A lone tryptophan, set among acidic side chains on a helix, marks this site on D,D-heptose 1,7-bisphosphate phosphatase. A strand with leucine and tyrosine side chains lies nearby.

The target sequence: MKQKAIFLDRDGTLNIDHGYVHQIDDFEFIEGVIPTLRKLKQMGYLLVLVTNQSGIARGYFTEDQFLQLTEWFDWSLAEQGIDFDGLYYCPHHPDGIGEYKEDCDCRKPKAGMFIQAINDLNIDPTKSIMVGDKLEDLLAAENAGVKTKILVKTGKPVTDEGIKKADFVLDSLVDLPKML

The starting binder, a nanobody: EVQLQASGGGLVQAGGSLRLSCAASGRISLLSTWAWFRQAPGKEREFVTAITLVGGRTSYTDSVKGRFTISRDNAKNTVYLEMNSLKPEDTAVYYCATTISYNGDGSYSPEDYDYWGQGTQVTVSS

Residues are numbered sequentially along each chain, not by an antibody scheme. Every structure and effect described here comes from a computer model's prediction, and none is measured. Each round alters the parent sequence, meaning the best design so far.

Can lysine stand in for arginine, with R27->K in the binder's CDR1 loop? R27 forms salt bridges with the target's D74 and D83 and rests against W75 and A78. The swap is expected to hurt and is dropped. Lysine reaches the same partners, so the contacts do not explain the result, though arginine's broad, flat tip may span the aspartates better.

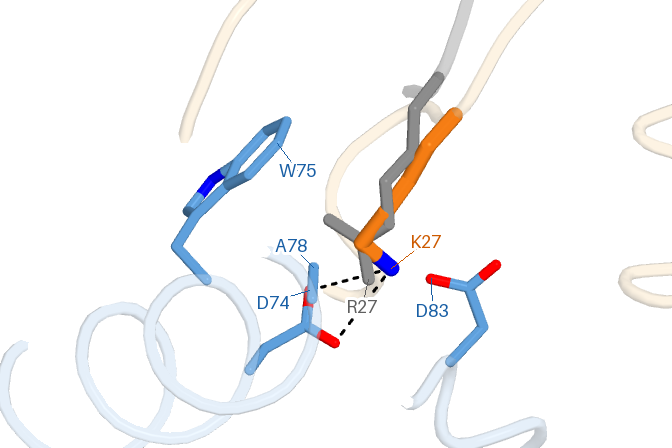
R27->K beside target D74, W75, A78 and D83, with the old side chain gray, the new one orange and the target's residues blue. The close-ups each come from a single predicted structure, whose polar contacts are dashed; some don't hold up in repeat predictions, and the text doesn't count them.

What happens with V54->T in CDR2 and S101->K in CDR3? V54 sits against the target's L87 and Y89, while S101 only grazes its E71. By the model, this variant is far less likely to bind, and it cannot be placed reliably. A hydroxyl may suit the greasy patch poorly, but the lysine could also be responsible.

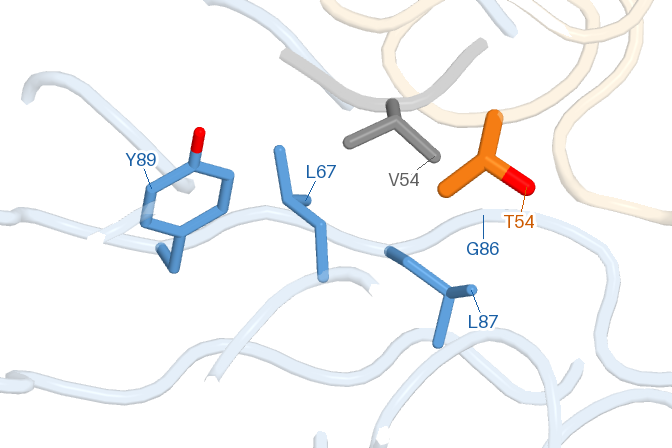
V54->T laid onto the parent's pose, near target L67, L87 and Y89.

How about G55->Q with I100->G? G55 makes a backbone-to-backbone hydrogen bond with the target's L87, and I100 has no lasting contact. The pair is expected to help and enters the parent sequence. Q55 lies against target Y88 and Y89 and hydrogen-bonds to the Y89 backbone, while the binder's Y102 gains packing against target Q68 and E71. Glutamine's reach along the strand is a plausible cause, although neither swap is tested alone.

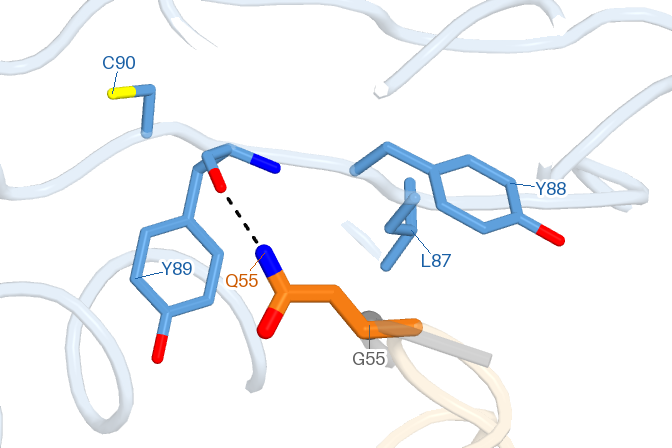
G55->Q beside target L87, Y88 and Y89.

Does the shape of the CDR1 leucines matter, as in L30->F with L31->I? L30 touches the target's D74, F84, D85 and L87 and bonds to D74 through its backbone; L31 meets target L67, T70 and E71. The predicted chance of binding is about the same, so the parent stays. Most contacts survive, though the binder's S29 switches its hydrogen bond from target E71 to D74, and its framework N74 lets go of target D85. These positions seem to accept other hydrophobic shapes.

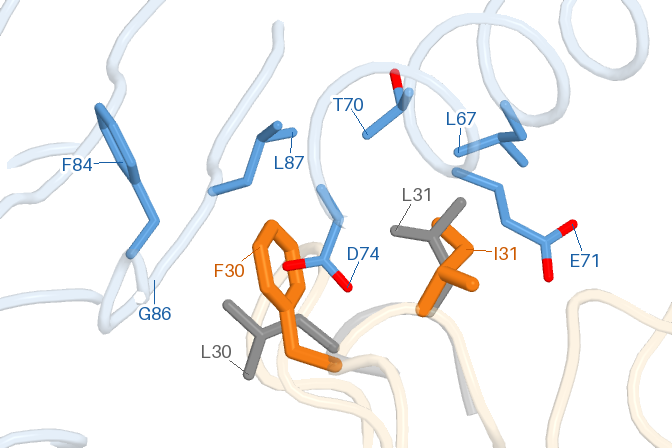
L30->F and L31->I among target L67, T70, E71, D74, F84 and L87.

What if L30->N comes with Y102->M? L30 has the contacts just described. Y102 lies along the target's D64, L67, Q68 and E71, hydrogen-bonding to D64 by its side chain and to E71 by its backbone. The swaps are expected to make little difference and are not kept. N30 trades greasy contacts for hydrogen bonds to target D74 and the F84 backbone, while M102 retains L67, Q68 and the bond to E71. Gains and losses may cancel.

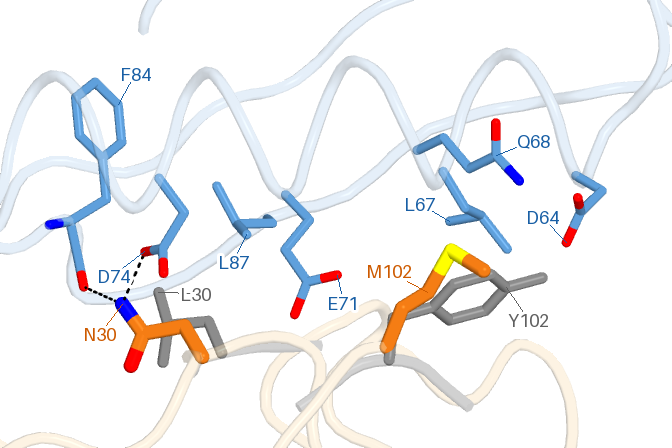
L30->N and Y102->M with target D64, L67, Q68, E71, D74 and F84.

How does the design take R27->L with G56->A? R27 pairs with the target's D74 and D83 and touches A78, whereas G56 merely brushes target Q116 and D120. Binding becomes much less likely in the model, which finds no dependable arrangement for the complex. Leucine cannot form salt bridges, a likely cost, though losing glycine's flexibility may contribute.

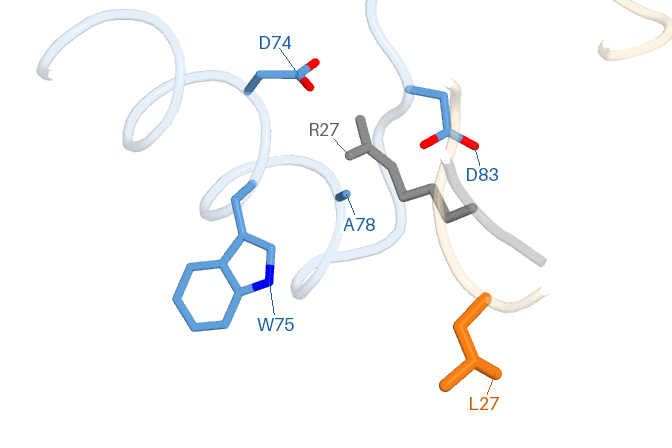
R27->L laid onto the parent's pose, near target D74, W75, A78 and D83.

What do S101->Y and Y102->H do together? S101 skims the target's E71, and Y102 stretches along the helix from D64 to E71. These swaps are expected to hurt. Y101 still hardly reaches E71, H102 keeps only L67, and the binder's L30 and L31 lose some packing. The smaller, more polar histidine may cover the helix poorly, but its effect is not isolated.

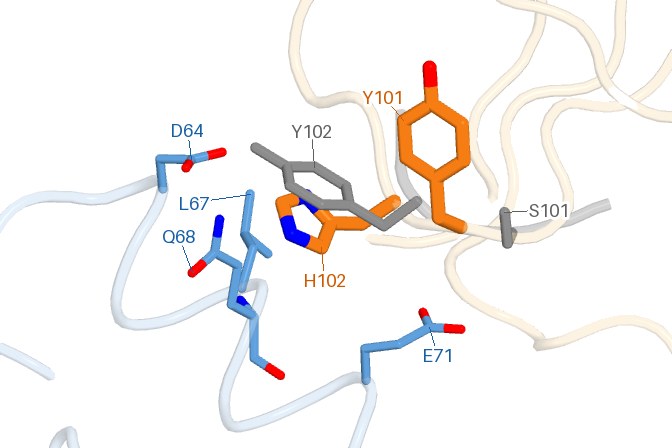
S101->Y and Y102->H facing target D64, L67, Q68 and E71.

And what of Y102->F alone, which removes the hydroxyl that bonds to the target's D64? The model finds it about as likely to bind, and tyrosine stays. Phenylalanine preserves the packing and the backbone bond to target E71, suggesting that the hydroxyl adds little.

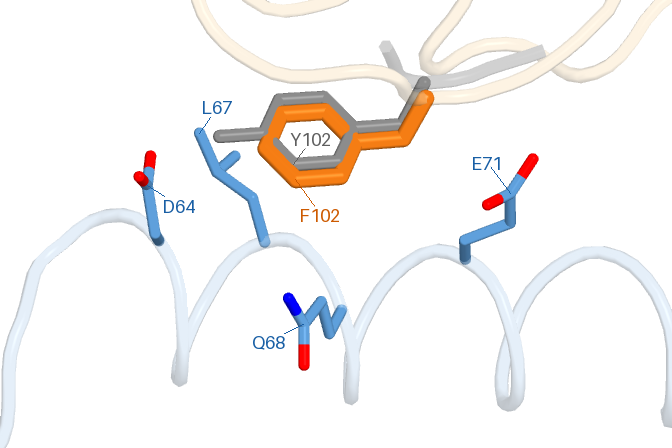
Y102->F facing target D64, L67, Q68 and E71.

How does a smaller, polar residue fare with L31->T? L31 rests on the target's L67, T70 and E71. This design is more likely to bind, by the model, and becomes the parent sequence. T31 gives up L67 but still touches T70 and E71, and now hydrogen-bonds to E71. The binder's S29 loses its own bond to that glutamate, and L30 sheds some packing. Threonine probably suits this partly polar spot by offering both a methyl and a hydroxyl.

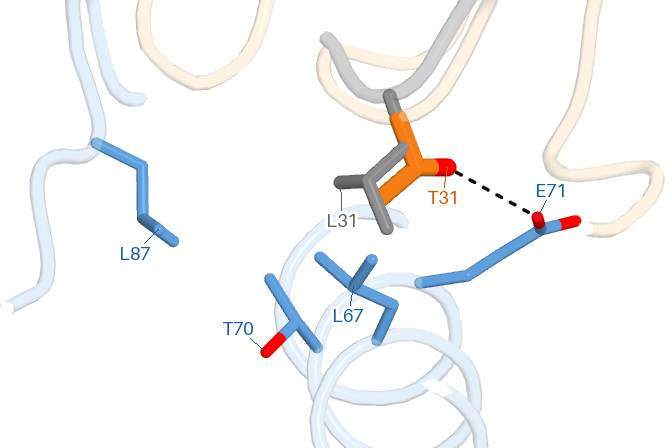
L31->T beside target L67, T70 and E71.

What follows when R27->K is paired with V54->L? R27 bridges the target's D74 and D83, and V54 contacts its L87 and Y89. The combination is expected to hurt badly. K27 loses D83, and although L54 adds target L67, the binder's Q55 and R72 lose hydrogen bonds to target Y89 and Y88, respectively. Lysine was already unfavorable alone, and the longer leucine may also push CDR2 off the strand.

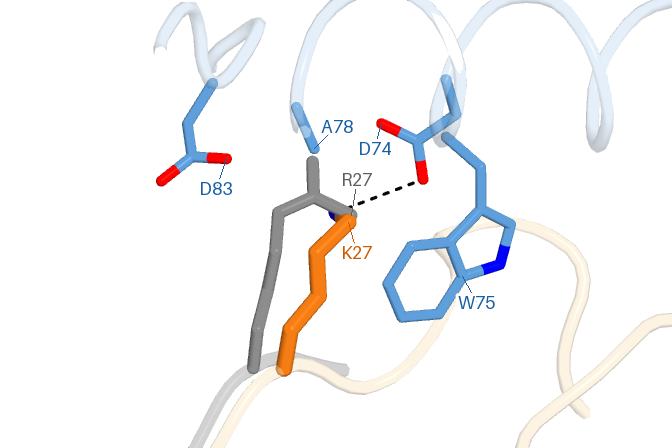
R27->K near target D74, W75, A78 and D83.

Where do S29->G and L30->I lead? S29 now hydrogen-bonds to the target's D74 and leans on W75, while L30 touches target D74, F84 and G86. The model rates binding more likely, so both swaps are carried forward. G29 makes almost no contact, and I30 keeps leucine's partners, including the backbone bond to D74. The contacts offer no clear explanation; perhaps the loop settles more comfortably.

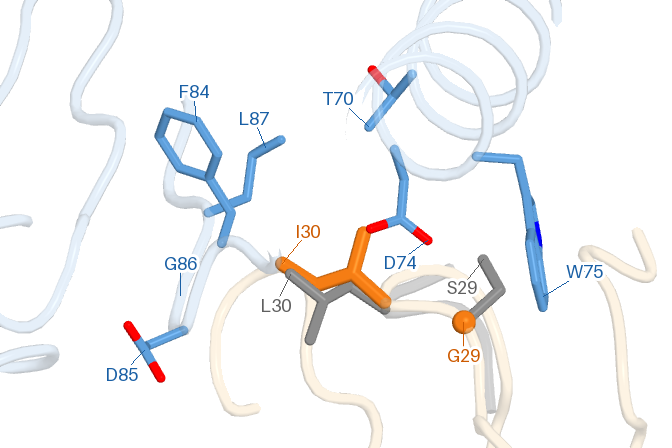
S29->G and L30->I among target D74, W75, F84 and G86.

What is the effect of V54->P with Y102->F? V54 still meets the target's L87 and Y89, and Y102 its D64, L67, Q68 and E71. The variant is far less likely to bind, according to the model. F102 stays on the helix without the D64 hydrogen bond, and P54 adds target L67. Elsewhere, the binder's Q55 loses a backbone bond with target L87, I30 leaves target F84, and N74 releases target D85. Proline may distort CDR2.

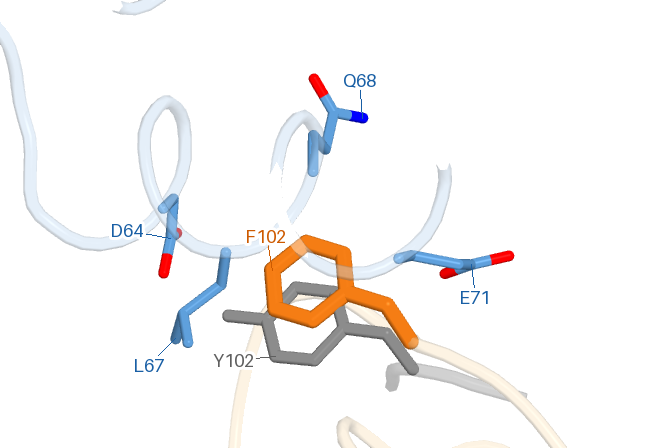
Y102->F alongside target D64, L67, Q68 and E71.

What, then, does V54->P do by itself, replacing the valine against target L87 and Y89? It is expected to hurt, though less than the pair. P54 again adds L67, and again the binder's Q55 loses its L87 bond and I30 its F84 contact. The rigid ring probably disturbs backbone pairing with the strand. The comparison also suggests that Y102->F, neutral earlier, carries a cost in this setting.

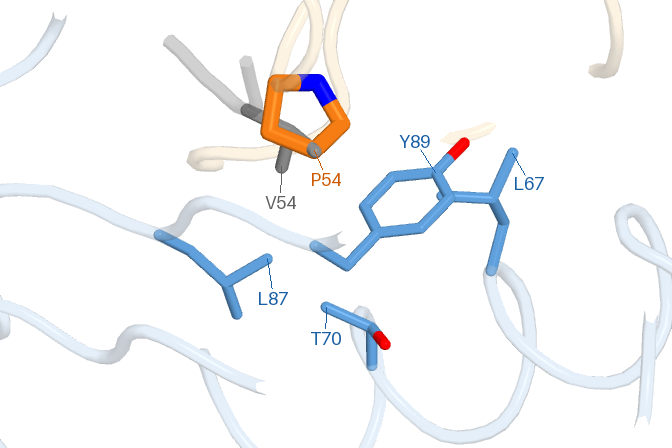
V54->P near target L67, T70, L87 and Y89.

How do L53->N and Y102->D play out? L53 only brushes the target's L87, while Y102 covers its D64, L67 and Q68 and bonds to E71. The modelled likelihood of binding falls sharply. N53 remains peripheral, D102 scarcely reaches the helix, and the binder's T31 loses its bond to target E71. A short, negative side chain is probably repelled by this acidic surface, though N53 may share the blame.

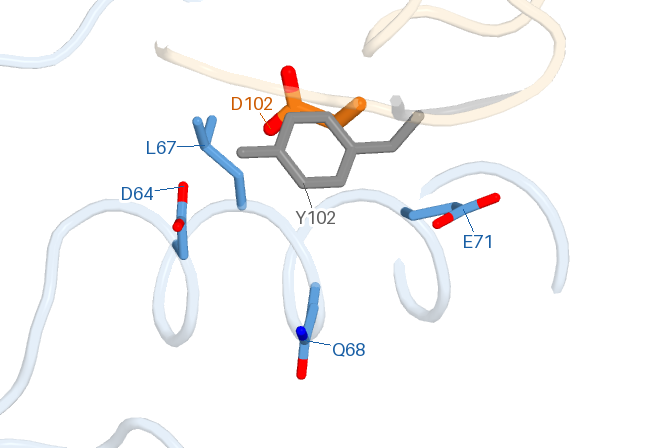
Y102->D facing target D64, L67, Q68 and E71.

What comes of S101->G, at a serine that just grazes the target's E71? It is expected neither to help nor to hurt, and is not kept. Glycine is equally marginal, while the binder's Q55 gains target Y88 and I30 loses target F84. The serine side chain appears to contribute little.

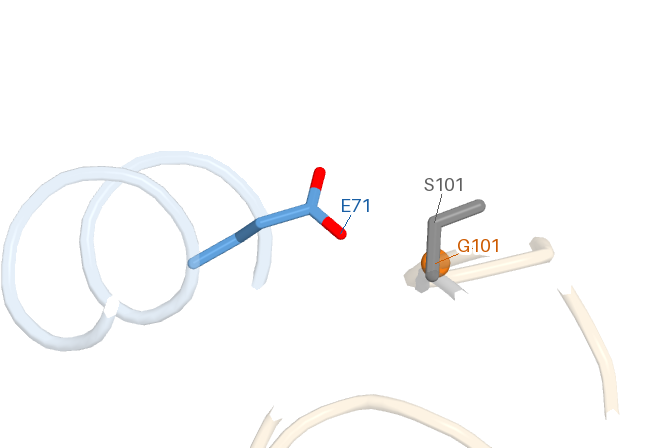
S101->G near target E71.

The best design overall carries S29->G, L30->I, L31->T, G55->Q and I100->G, and by the model it is far more likely to bind than the starting nanobody, with a confidently predicted interface.

Its sequence: EVQLQASGGGLVQAGGSLRLSCAASGRIGITSTWAWFRQAPGKEREFVTAITLVQGRTSYTDSVKGRFTISRDNAKNTVYLEMNSLKPEDTAVYYCATTGSYNGDGSYSPEDYDYWGQGTQVTVSS

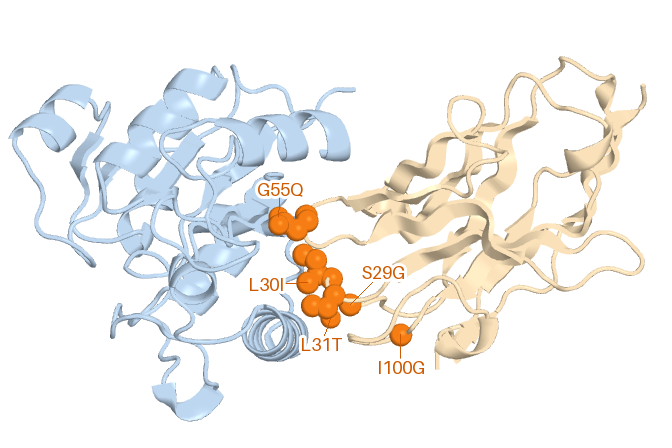
The whole final complex, with the target pale blue, the binder pale orange and the side chains that differ from the start as orange spheres.

Against this target, the predictions favor a binder that engages both the acidic helix and the neighboring strand. In CDR1, that means arginine at 27 for target D74 and D83, and a small hydrogen-bonding threonine at 31 for E71. Position 30 tolerates several side chains while its backbone holds D74, with isoleucine beside a glycine at 29 faring best.

In CDR2, they favor a compact, hydrophobic valine at 54 against target L87 and Y89, and glutamine at 55, introduced along with glycine at 100, to bond with the strand's backbone. The binder's R57 adds a salt bridge to target E63, and its N74 bonds to the backbone of target D85. Position 102 calls for a large, mostly nonpolar side chain such as tyrosine over target L67 and Q68.

The predictions argue against lysine at binder position 27 and proline at 54. Less certainly, because they appear only in paired swaps, leucine at 27, threonine or leucine at 54, and histidine or aspartate at 102 are also best avoided.